Changing an antibody Fv against a bacterial YCII-related domain-containing protein

Target, a bacterial YCII-related domain-containing protein: MAKTLFAVLNTRGPNWDDSKPMEEQVDWRAHADFMNGLAAEGFVLLGGPFKGTRDVLLVVRAEDRQEVEARLSPDCWVVKGLLRNLRIEPWELRLGSLDP

Starting Fv, numbered sequentially along each chain: VH: QVQLQQSGAELVRAGSSVKMSCKASGYPFLLFAMNWVKQRPGQGLEWIGYIIPYYGDTSYNEKFKGKTTLTVDRSSSTAYMQLRSLTSEDAAVYFCARDPPYSTYFRGEDGNSWGQGTTLTVSS VL: DIQMTQTTSSLSASLGDRVTISCRASQDIYDFLNWYQQKPDGTVKLLIYYADDLYSGVPSRFSGSGSGTDYSLTISNLEHEDIATYFCQQTRGGKRTFGGGTKLEIK

In silico complex, binder last:
Amino acid sequence: MAKTLFAVLNTRGPNWDDSKPMEEQVDWRAHADFMNGLAAEGFVLLGGPFKGTRDVLLVVRAEDRQEVEARLSPDCWVVKGLLRNLRIEPWELRLGSLDP
Amino acid sequence: QVQLQQSGAELVRAGSSVKMSCKASGYPFLLFAMNWVKQRPGQGLEWIGYIIPYYGDTSYNEKFKGKTTLTVDRSSSTAYMQLRSLTSEDAAVYFCARDPPYSTYFRGEDGNSWGQGTTLTVSS
Amino acid sequence: DIQMTQTTSSLSASLGDRVTISCRASQDIYDFLNWYQQKPDGTVKLLIYYADDLYSGVPSRFSGSGSGTDYSLTISNLEHEDIATYFCQQTRGGKRTFGGGTKLEIK
């Protein structure tokens, strides 16, 4: 099965509570556990927010865009409208390494 | 095709309660918030609240807290709105409306994301 | 609370015209702005979400624009079926607020 890299850009959804930090949003622990599970499986390779913004970058490994969508869409934050996916792009690693 | 089918018109006595339904089809019901909207005759649209079917979480317009209860039946893909302690101010058309597809995860959805409306008349 | 203002309550136009309907938020809504069409028979349809994303099945003569607090809906090449009332709605922070609506009529 051929796997490749995808860059995933997410941002805060309409139901994000702007009065609370990330760790106080509804279901923070469930979201964190979901993402950590995907990282442990080797699906999510890198992830983090752009500092000072509402945006998050993920780098994931998948066969195609459909797999990326299927793996990320059950996230409780996506379902509850706290996160919105903006882009999913095949990503070509030209410099650096994701495998130690 | 996205389709929301609402229950029929209601005539209900002041002081009592009413529960109306919104049956969803043509999309993953659990993955989209369901909104409820009020429109009095000749007036604009007023948001009541939403419910997230998978989790049961709700958000209400403060004006409607205590007046309104939103629920779902996951097995039948049906959302419900109960209004209590009815007065003449509650006489209106009530719509259910699915949230827009904010995420690119759910493309290619066709059909109307609003129900046809349920008319509520309140008798004294 | 975020308030939404549609200053123009009624607008007259001719078939084939380009029409712009404005909507202003009392504070930044980060493009969480939807546009809805309500026909004279009372039916409501989603046109635009997230400021400029066209809902599936909506004619391409509809477009949305704006950012921050100022948003617009544009209808190019106006047709008879476009005679309706148009509402904006903000959805920031898990709350929703509709604008007062703009009724579009034929001259």
């Amino acid at each position: 099965m051929a796997k490749t890299l995808f860059a995933v850009l997410n941002t805060r959804g309409p139901n994000w509570d702007d009065s609370k930090p990330m760790e106080e949003q509804v279901d923070w622990r469930a979201h964190a556990d979901f993402m950590n599970g995907l990282a442990a499986e080797g699906f999510v390779l890198l992830g983090g927010p752009f500092k000072g913004t509402r945006d998050v970058l993920l780098v994931v490994r998948a066969e195609d865009r459909q797999e990326v969508e299927a793996r990320l869409s059950p996230d409780c934050w996506v379902v509850k409208g706290l996160l919105r996916n903006l882009r999913i792009e095949p990503w070509e690693l030209r410099l650096g390494s994701l495998d130690p | 095709q996205v389709q929301l089918q609402q229950s029929g018109a209601e005539l209900v006595r002041a002081g009592s309660s009413v529960k109306m339904s919104c049956k969803a089809s043509g999309y993953p019901f659990l993955l989209f918030a369901m909104n409820w909207v009020k429109q009095r005759p000749g007036q604009g649209l007023e948001w009541i609240g939403y419910i997230i079917p998978y989790y049961g979480d709700t958000s209400y317009n403060e004006k409607f807290k205590g007046k309104t209860t939103l629920t779902v039946d996951r097995s039948s893909s049906t959302a419900y709105m109960q209004l209590r302690s009815l007065t003449s101010e509650d006489a209106a058309v009530y719509f259910c409306a699915r949230d827009p597809p904010y995420s690119t995860y759910f493309r290619g959805e066709d059909g109307n994301s609003w129900g046809q409306g349920t008319t509520l008349t309140v008798s004294s | 609370d975020i308030q939404m203002t549609q200053t123009t309550s009624s607008l007259s136009a001719s078939l084939g015209d380009r029409v712009t309907i404005s909507c202003r938020a009392s504070q930044d809504i980060y493009d969480f702005l939807n546009w809805y069409q309500q026909k004279p028979d009372g039916t409501v349809k989603l046109l635009i979400y997230y400021a400029d994303d066209l809902y599936s099945g909506v004619p391409s003569r509809f477009s949305g624009s704006g950012s921050g607090t100022d948003y617009s809906l544009t209808i190019s090449n106006l047709e008879h079926e476009d005679i309706a009332t148009y509402f904006c709605q903000q959805t920031r922070g898990g709350k929703r607020t509709f604008g007062g609506g703009t009724k579009l009529e034929i001259k």

Every structure and binding outcome here is a computational estimate, and none has been measured.

1. Is heavy-chain D57T expected to enhance affinity, reduce it or leave it alone? Prediction: Strongly affinity-reducing. In the starting Fv, the first parent, this CDR-H2 aspartate forms a salt bridge with target K80 while lying near the like-charged target D27. Threonine is neutral, and the candidate cannot be placed reliably on the target. The attraction to K80 probably outweighs any repulsion from D27.

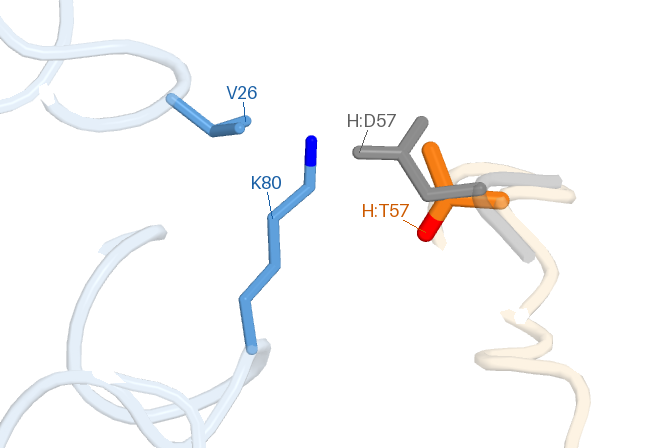
Heavy-chain D57T, with the old side chain in gray, the new one in orange, and target V26 and K80 in blue. The close-ups each come from a single predicted structure, whose polar contacts are dashed; the text counts only contacts that most of the models share.

2. Does light-chain G94L compromise recognition of the target? Prediction: Yes, recognition is compromised. The parent's CDR-L3 glycine makes a backbone-to-backbone hydrogen bond with target P14, whereas leucine leaves the binding geometry uncertain. A side chain here may crowd the loop or disfavor the conformation that presents the bond.

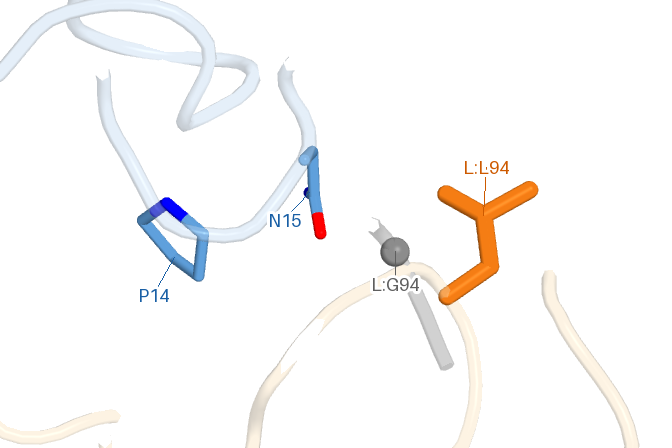
Light-chain G94L beside target P14 and N15.

3. Is the heavy-chain F106L candidate modelled as a stronger binder? Prediction: No, it is a much weaker binder. F106 in CDR-H3 rests against S73 in a target helix. Leucine is also hydrophobic, but gives no dependable model of the complex. The ring may help shape the loop, since its modest target contact hardly explains so large a loss.

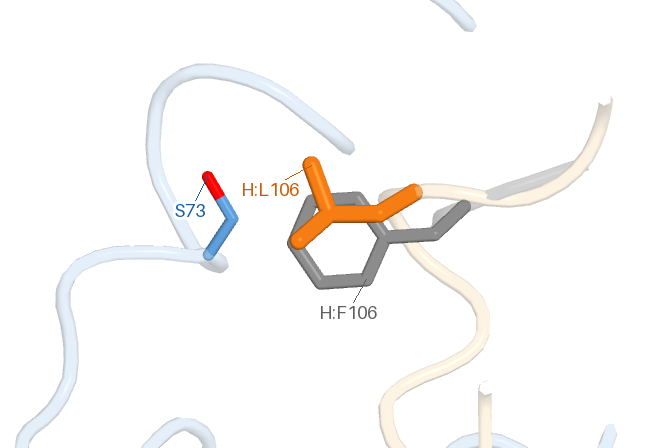
Heavy-chain F106L beside target S73.

4. In the computational model, does light-chain Y30N tighten or loosen the complex? Prediction: It loosens the complex. Y30 in CDR-L1 lies against target R54, and how the asparagine candidate sits is unclear. An aromatic ring offers arginine a broad surface that a short polar side chain probably cannot replace.

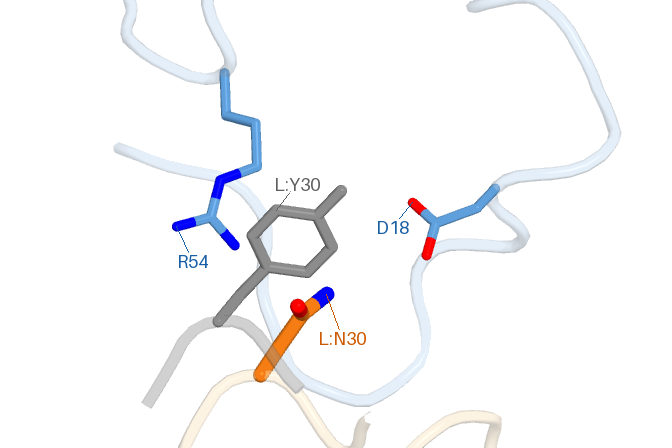
Light-chain Y30N with target D18 and R54.

5. How should light-chain Y49R be categorised: affinity-enhancing, affinity-reducing or affinity-neutral? Prediction: Affinity-reducing, by a wide margin. This framework tyrosine only grazes target R84. With arginine no convincing bound arrangement emerges, plausibly because the change puts one positive charge beside another.

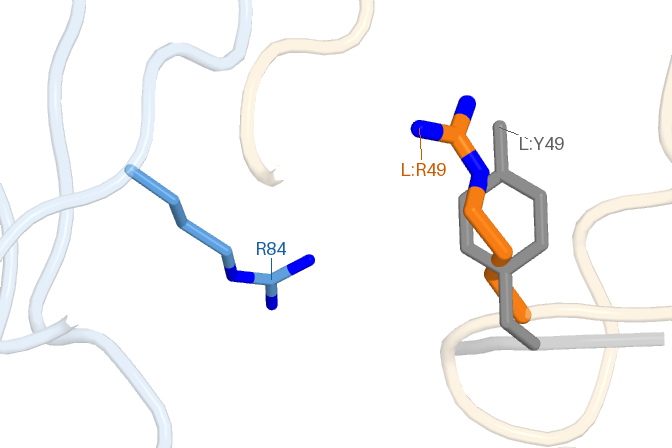
Light-chain Y49R beside target R84.

6. Does heavy-chain S103P compromise recognition of the target? Prediction: Yes, severely. S103 has only slight contact with target R84 and N85, but its CDR-H3 neighbors Y102 and T104 hydrogen-bond to those strand residues. The proline candidate has no trustworthy placement. Proline removes the hydroxyl and restricts the backbone, which may pull the neighboring bonds out of line.

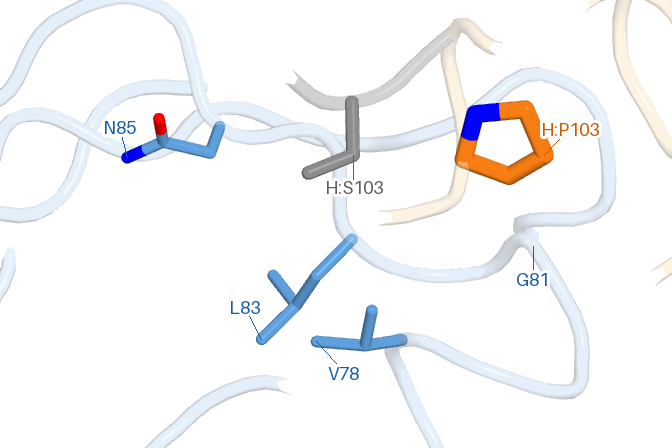
Heavy-chain S103P, overlaid on the parent's pose, with target V78, G81, L83 and N85.

7. Is the light-chain Y50W candidate expected to be a stronger binder? Prediction: No, it is far weaker. Y50 in CDR-L2 sits against target R84 and L86. With tryptophan the fit to the target is unresolved, which suggests that a larger ring is hard to accommodate beside this strand.

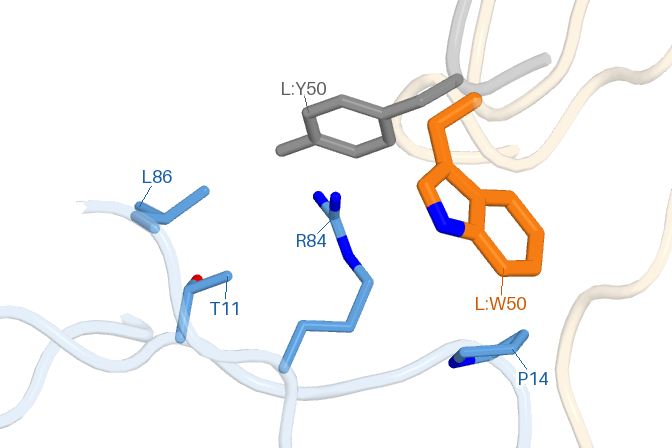
Light-chain Y50W with target T11, P14, R84 and L86.

8. Does heavy-chain Y55M tighten or loosen the modelled complex? Prediction: It loosens the complex greatly. Y55 in CDR-H2 covers a helical patch formed by target C76, V79 and K80. The methionine model is too uncertain to show contacts, but a narrow, flexible side chain probably covers the patch less well than a flat ring.

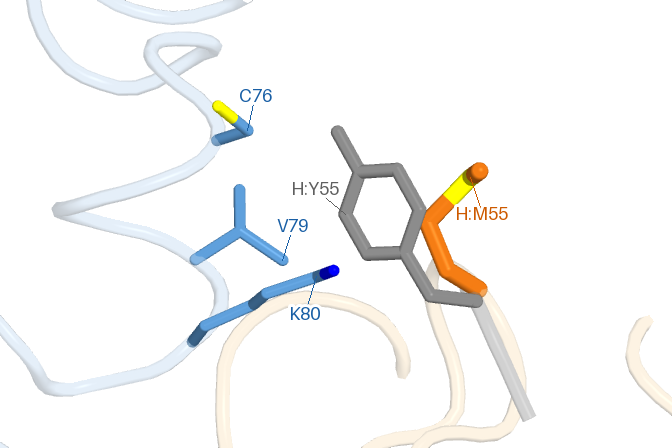
Heavy-chain Y55M with target C76, V79 and K80.

9. Is light-chain G94D affinity-enhancing, affinity-reducing or affinity-neutral in the model? Prediction: Sharply affinity-reducing. Glycine's backbone bond to target P14 gives way to an ill-defined complex. Both a hydrophobic and an acidic replacement fare poorly, so the position probably depends on glycine's small size or backbone freedom.

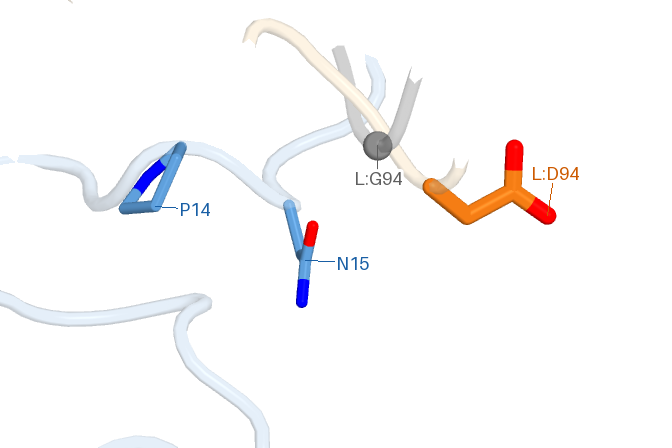
Light-chain G94D beside target P14 and N15.

10. Does light-chain T91V compromise recognition of the target? Prediction: No, recognition improves. Threonine in CDR-L3 merely brushes target P14, while valine packs against it. Exchanging a hydroxyl for a methyl group keeps the shape and likely suits the nonpolar proline ring better. Elsewhere, heavy-chain S103 gains a hydrogen bond to the backbone of target N85. This candidate becomes the parent.

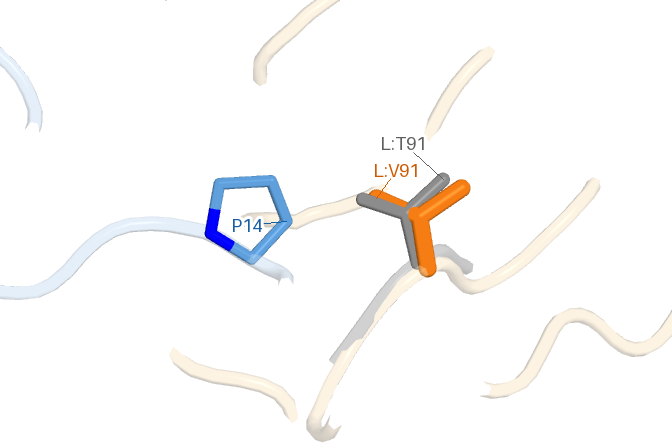
Light-chain T91V beside target P14.

11. Is the heavy-chain D57E candidate computed to be a stronger binder? Prediction: No, it is much weaker. Glutamate keeps the charge that pairs aspartate with target K80, yet the candidate finds no well-defined position on the target. Taken with D57T, this suggests that reach matters as well as charge. The longer side chain may meet K80 poorly or stray toward target D27.

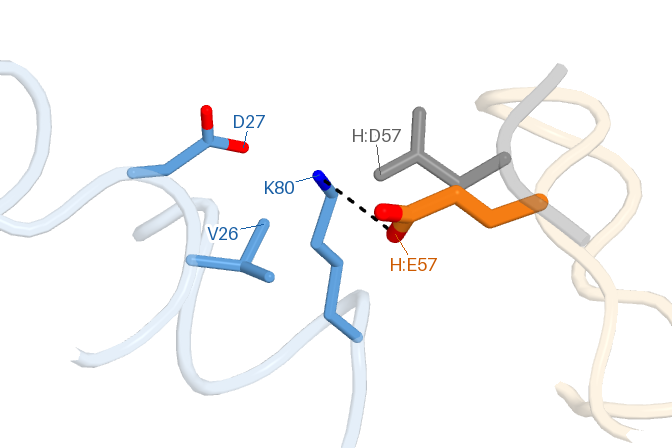
Heavy-chain D57E with target V26, D27 and K80.

12. In the computational model, does light-chain F32V tighten or loosen the complex? Prediction: It loosens the complex. F32 in CDR-L1 lies across target G13 and P14, and valine retains only the P14 contact. Although hydrophobic, it seems too short to cover this stretch of loop.

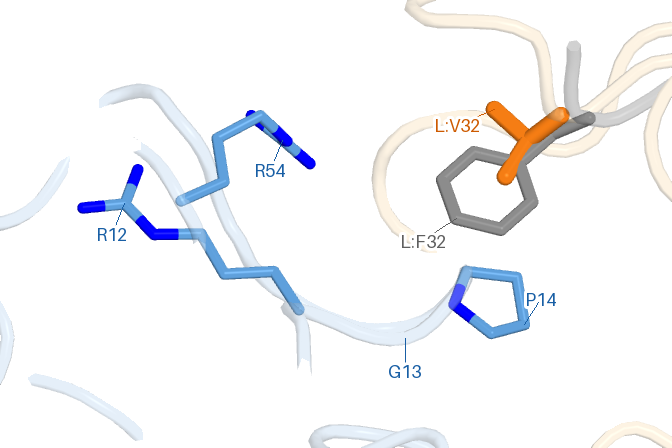
Light-chain F32V with target R12, G13, P14 and R54.

13. How should light-chain F32Y be categorised: affinity-enhancing, affinity-reducing or affinity-neutral? Prediction: Strongly affinity-enhancing. Tyrosine preserves the ring's contact with target G13 and P14, adds packing against target R84, and hydrogen-bonds to the backbone of target R12. The hydroxyl appears to supply a polar anchor at no cost in packing. The change joins light-chain T91V in the parent.

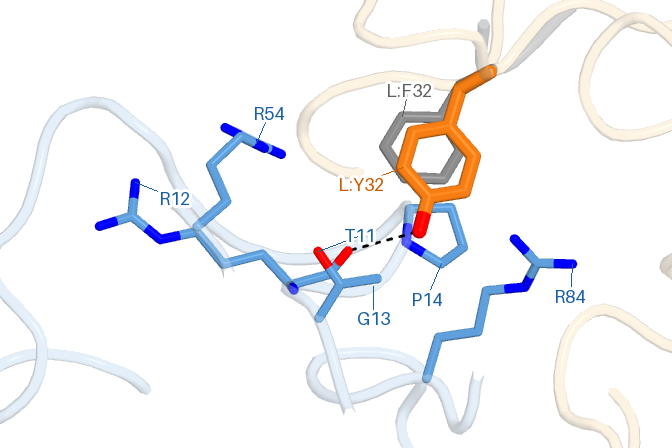
Light-chain F32Y with target R12, G13, P14 and R84.

14. On this updated parent, does heavy-chain Y55M compromise recognition? Prediction: Yes, recognition is badly compromised. Tyrosine spans target C76, V79 and K80, but methionine holds only K80. Heavy-chain Y54 picks up contact with target V79, apparently too little to make up for the missing ring.

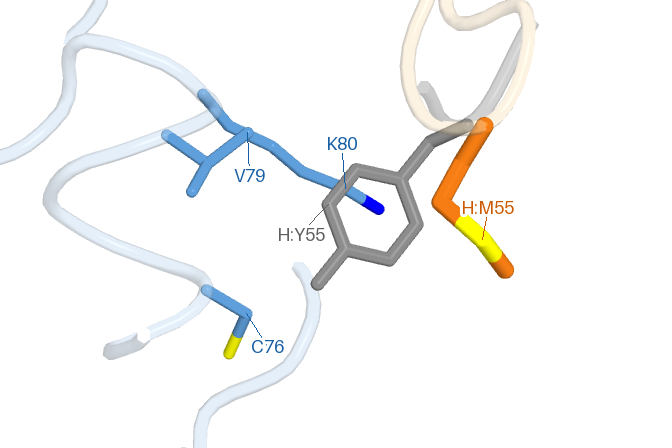
Heavy-chain Y55M beside target C76, V79 and K80.

15. Is the light-chain Y50A candidate modelled as a stronger binder? Prediction: Yes, stronger. In this parent the tyrosine presses against target R84, which alanine scarcely reaches, so the contacts alone do not explain the gain. Together with the tryptophan result, it suggests that bulk here is a burden. The change is carried into the parent.

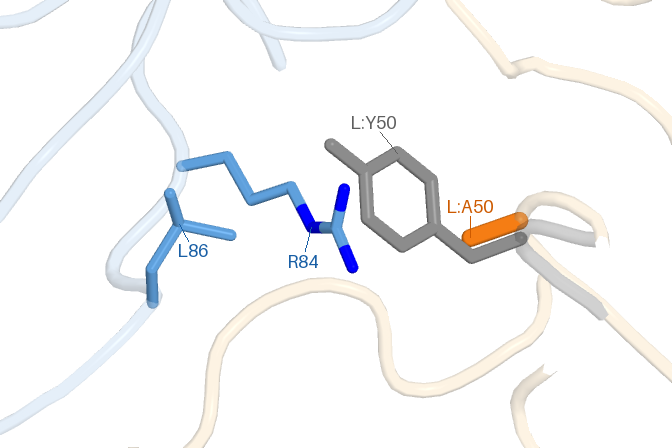
Light-chain Y50A with target R84 and L86.

16. Does light-chain Y32E tighten or loosen the modelled complex? Prediction: It loosens the complex greatly. Tyrosine bonds to the backbone of target R12 and contacts target G13, P14 and R84. Glutamate might in principle pair with a nearby arginine, but no reliable complex results. As with valine, loss of the aromatic surface is a likely cause.

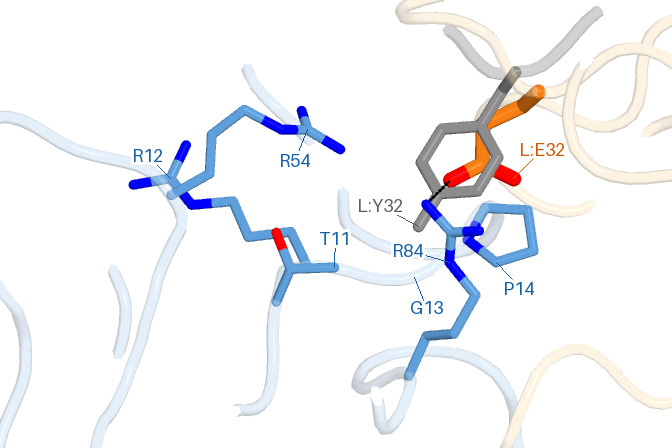
Light-chain Y32E with target R12, G13, P14, R54 and R84.

17. Is heavy-chain R107W expected to enhance affinity, reduce it or leave it alone? Prediction: Affinity-reducing. R107 in CDR-H3 sits near the like-charged target R65. Tryptophan removes that apparent repulsion but makes no consistent contact with the target. The contacts do not account for the loss.

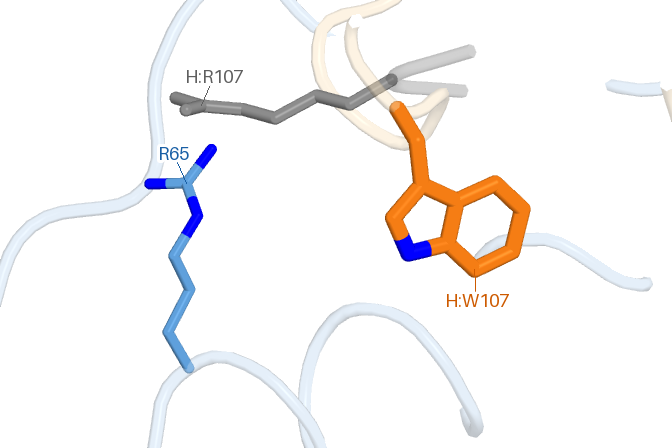
Heavy-chain R107W beside target R65.

18. Does light-chain Y30D compromise recognition of the target? Prediction: Yes, recognition is compromised. Aspartate keeps tyrosine's contact with target R54 and adds a salt bridge to it. However, packing is lost between heavy-chain D57 and target K80, and between light-chain R92 and target D18. The new charge pair seems not to repay those losses and the removal of the ring, which asparagine also lacks.

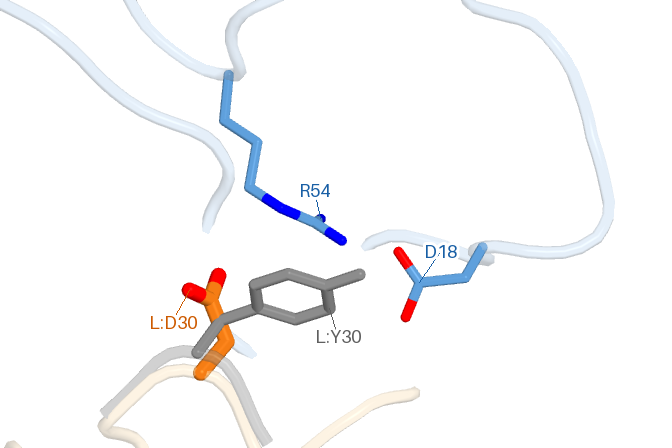
Light-chain Y30D with target D18 and R54.

The best design overall carries light-chain F32Y+Y50A+T91V. It is predicted to bind far better than the starting Fv, and its interface is modelled with confidence.

Final Fv: VH: QVQLQQSGAELVRAGSSVKMSCKASGYPFLLFAMNWVKQRPGQGLEWIGYIIPYYGDTSYNEKFKGKTTLTVDRSSSTAYMQLRSLTSEDAAVYFCARDPPYSTYFRGEDGNSWGQGTTLTVSS VL: DIQMTQTTSSLSASLGDRVTISCRASQDIYDYLNWYQQKPDGTVKLLIYAADDLYSGVPSRFSGSGSGTDYSLTISNLEHEDIATYFCQQVRGGKRTFGGGTKLEIK

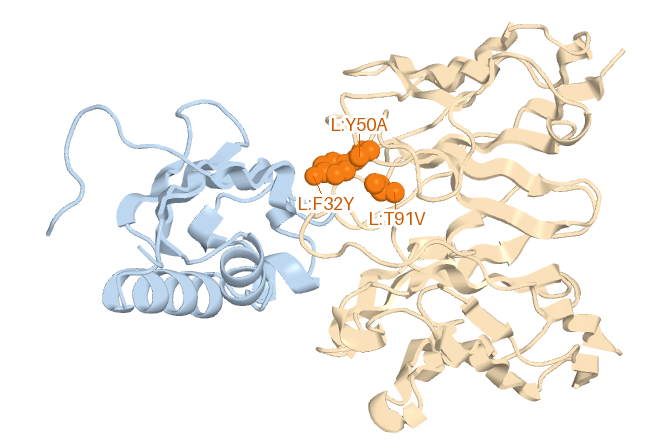
The whole final complex, with the target in pale blue, the Fv in pale orange and the side chains that differ from the start as orange spheres.

At the target's R12 to N15 segment, the predictions favor close packing combined with backbone hydrogen bonds. That means tyrosine at light-chain 32, nonpolar valine at light-chain 91 and glycine at light-chain 94. Beside target R84, they favor a small residue at light-chain 50 and tyrosine over arginine at light-chain 49. At the target's C76 to K80 patch, they favor an aromatic ring at heavy-chain 55 and the short acid aspartate at heavy-chain 57. Against target R54, they prefer tyrosine at light-chain 30 to short polar residues.

Heavy-chain Y102, S103 and T104 hydrogen-bond along target R84 and N85, heavy-chain Y105 nestles among target helix and strand residues, and light-chain D53 and R92 form salt bridges with target R84 and D18, respectively. Apart from S103, the case for keeping these rests on modelled contacts alone.

The predictions argue against proline at heavy-chain 103, extra bulk at light-chain 50, and giving up the rings at light-chain 32 or heavy-chain 55. They also favor keeping heavy-chain F106 and R107, even though direct contacts reveal little of their value.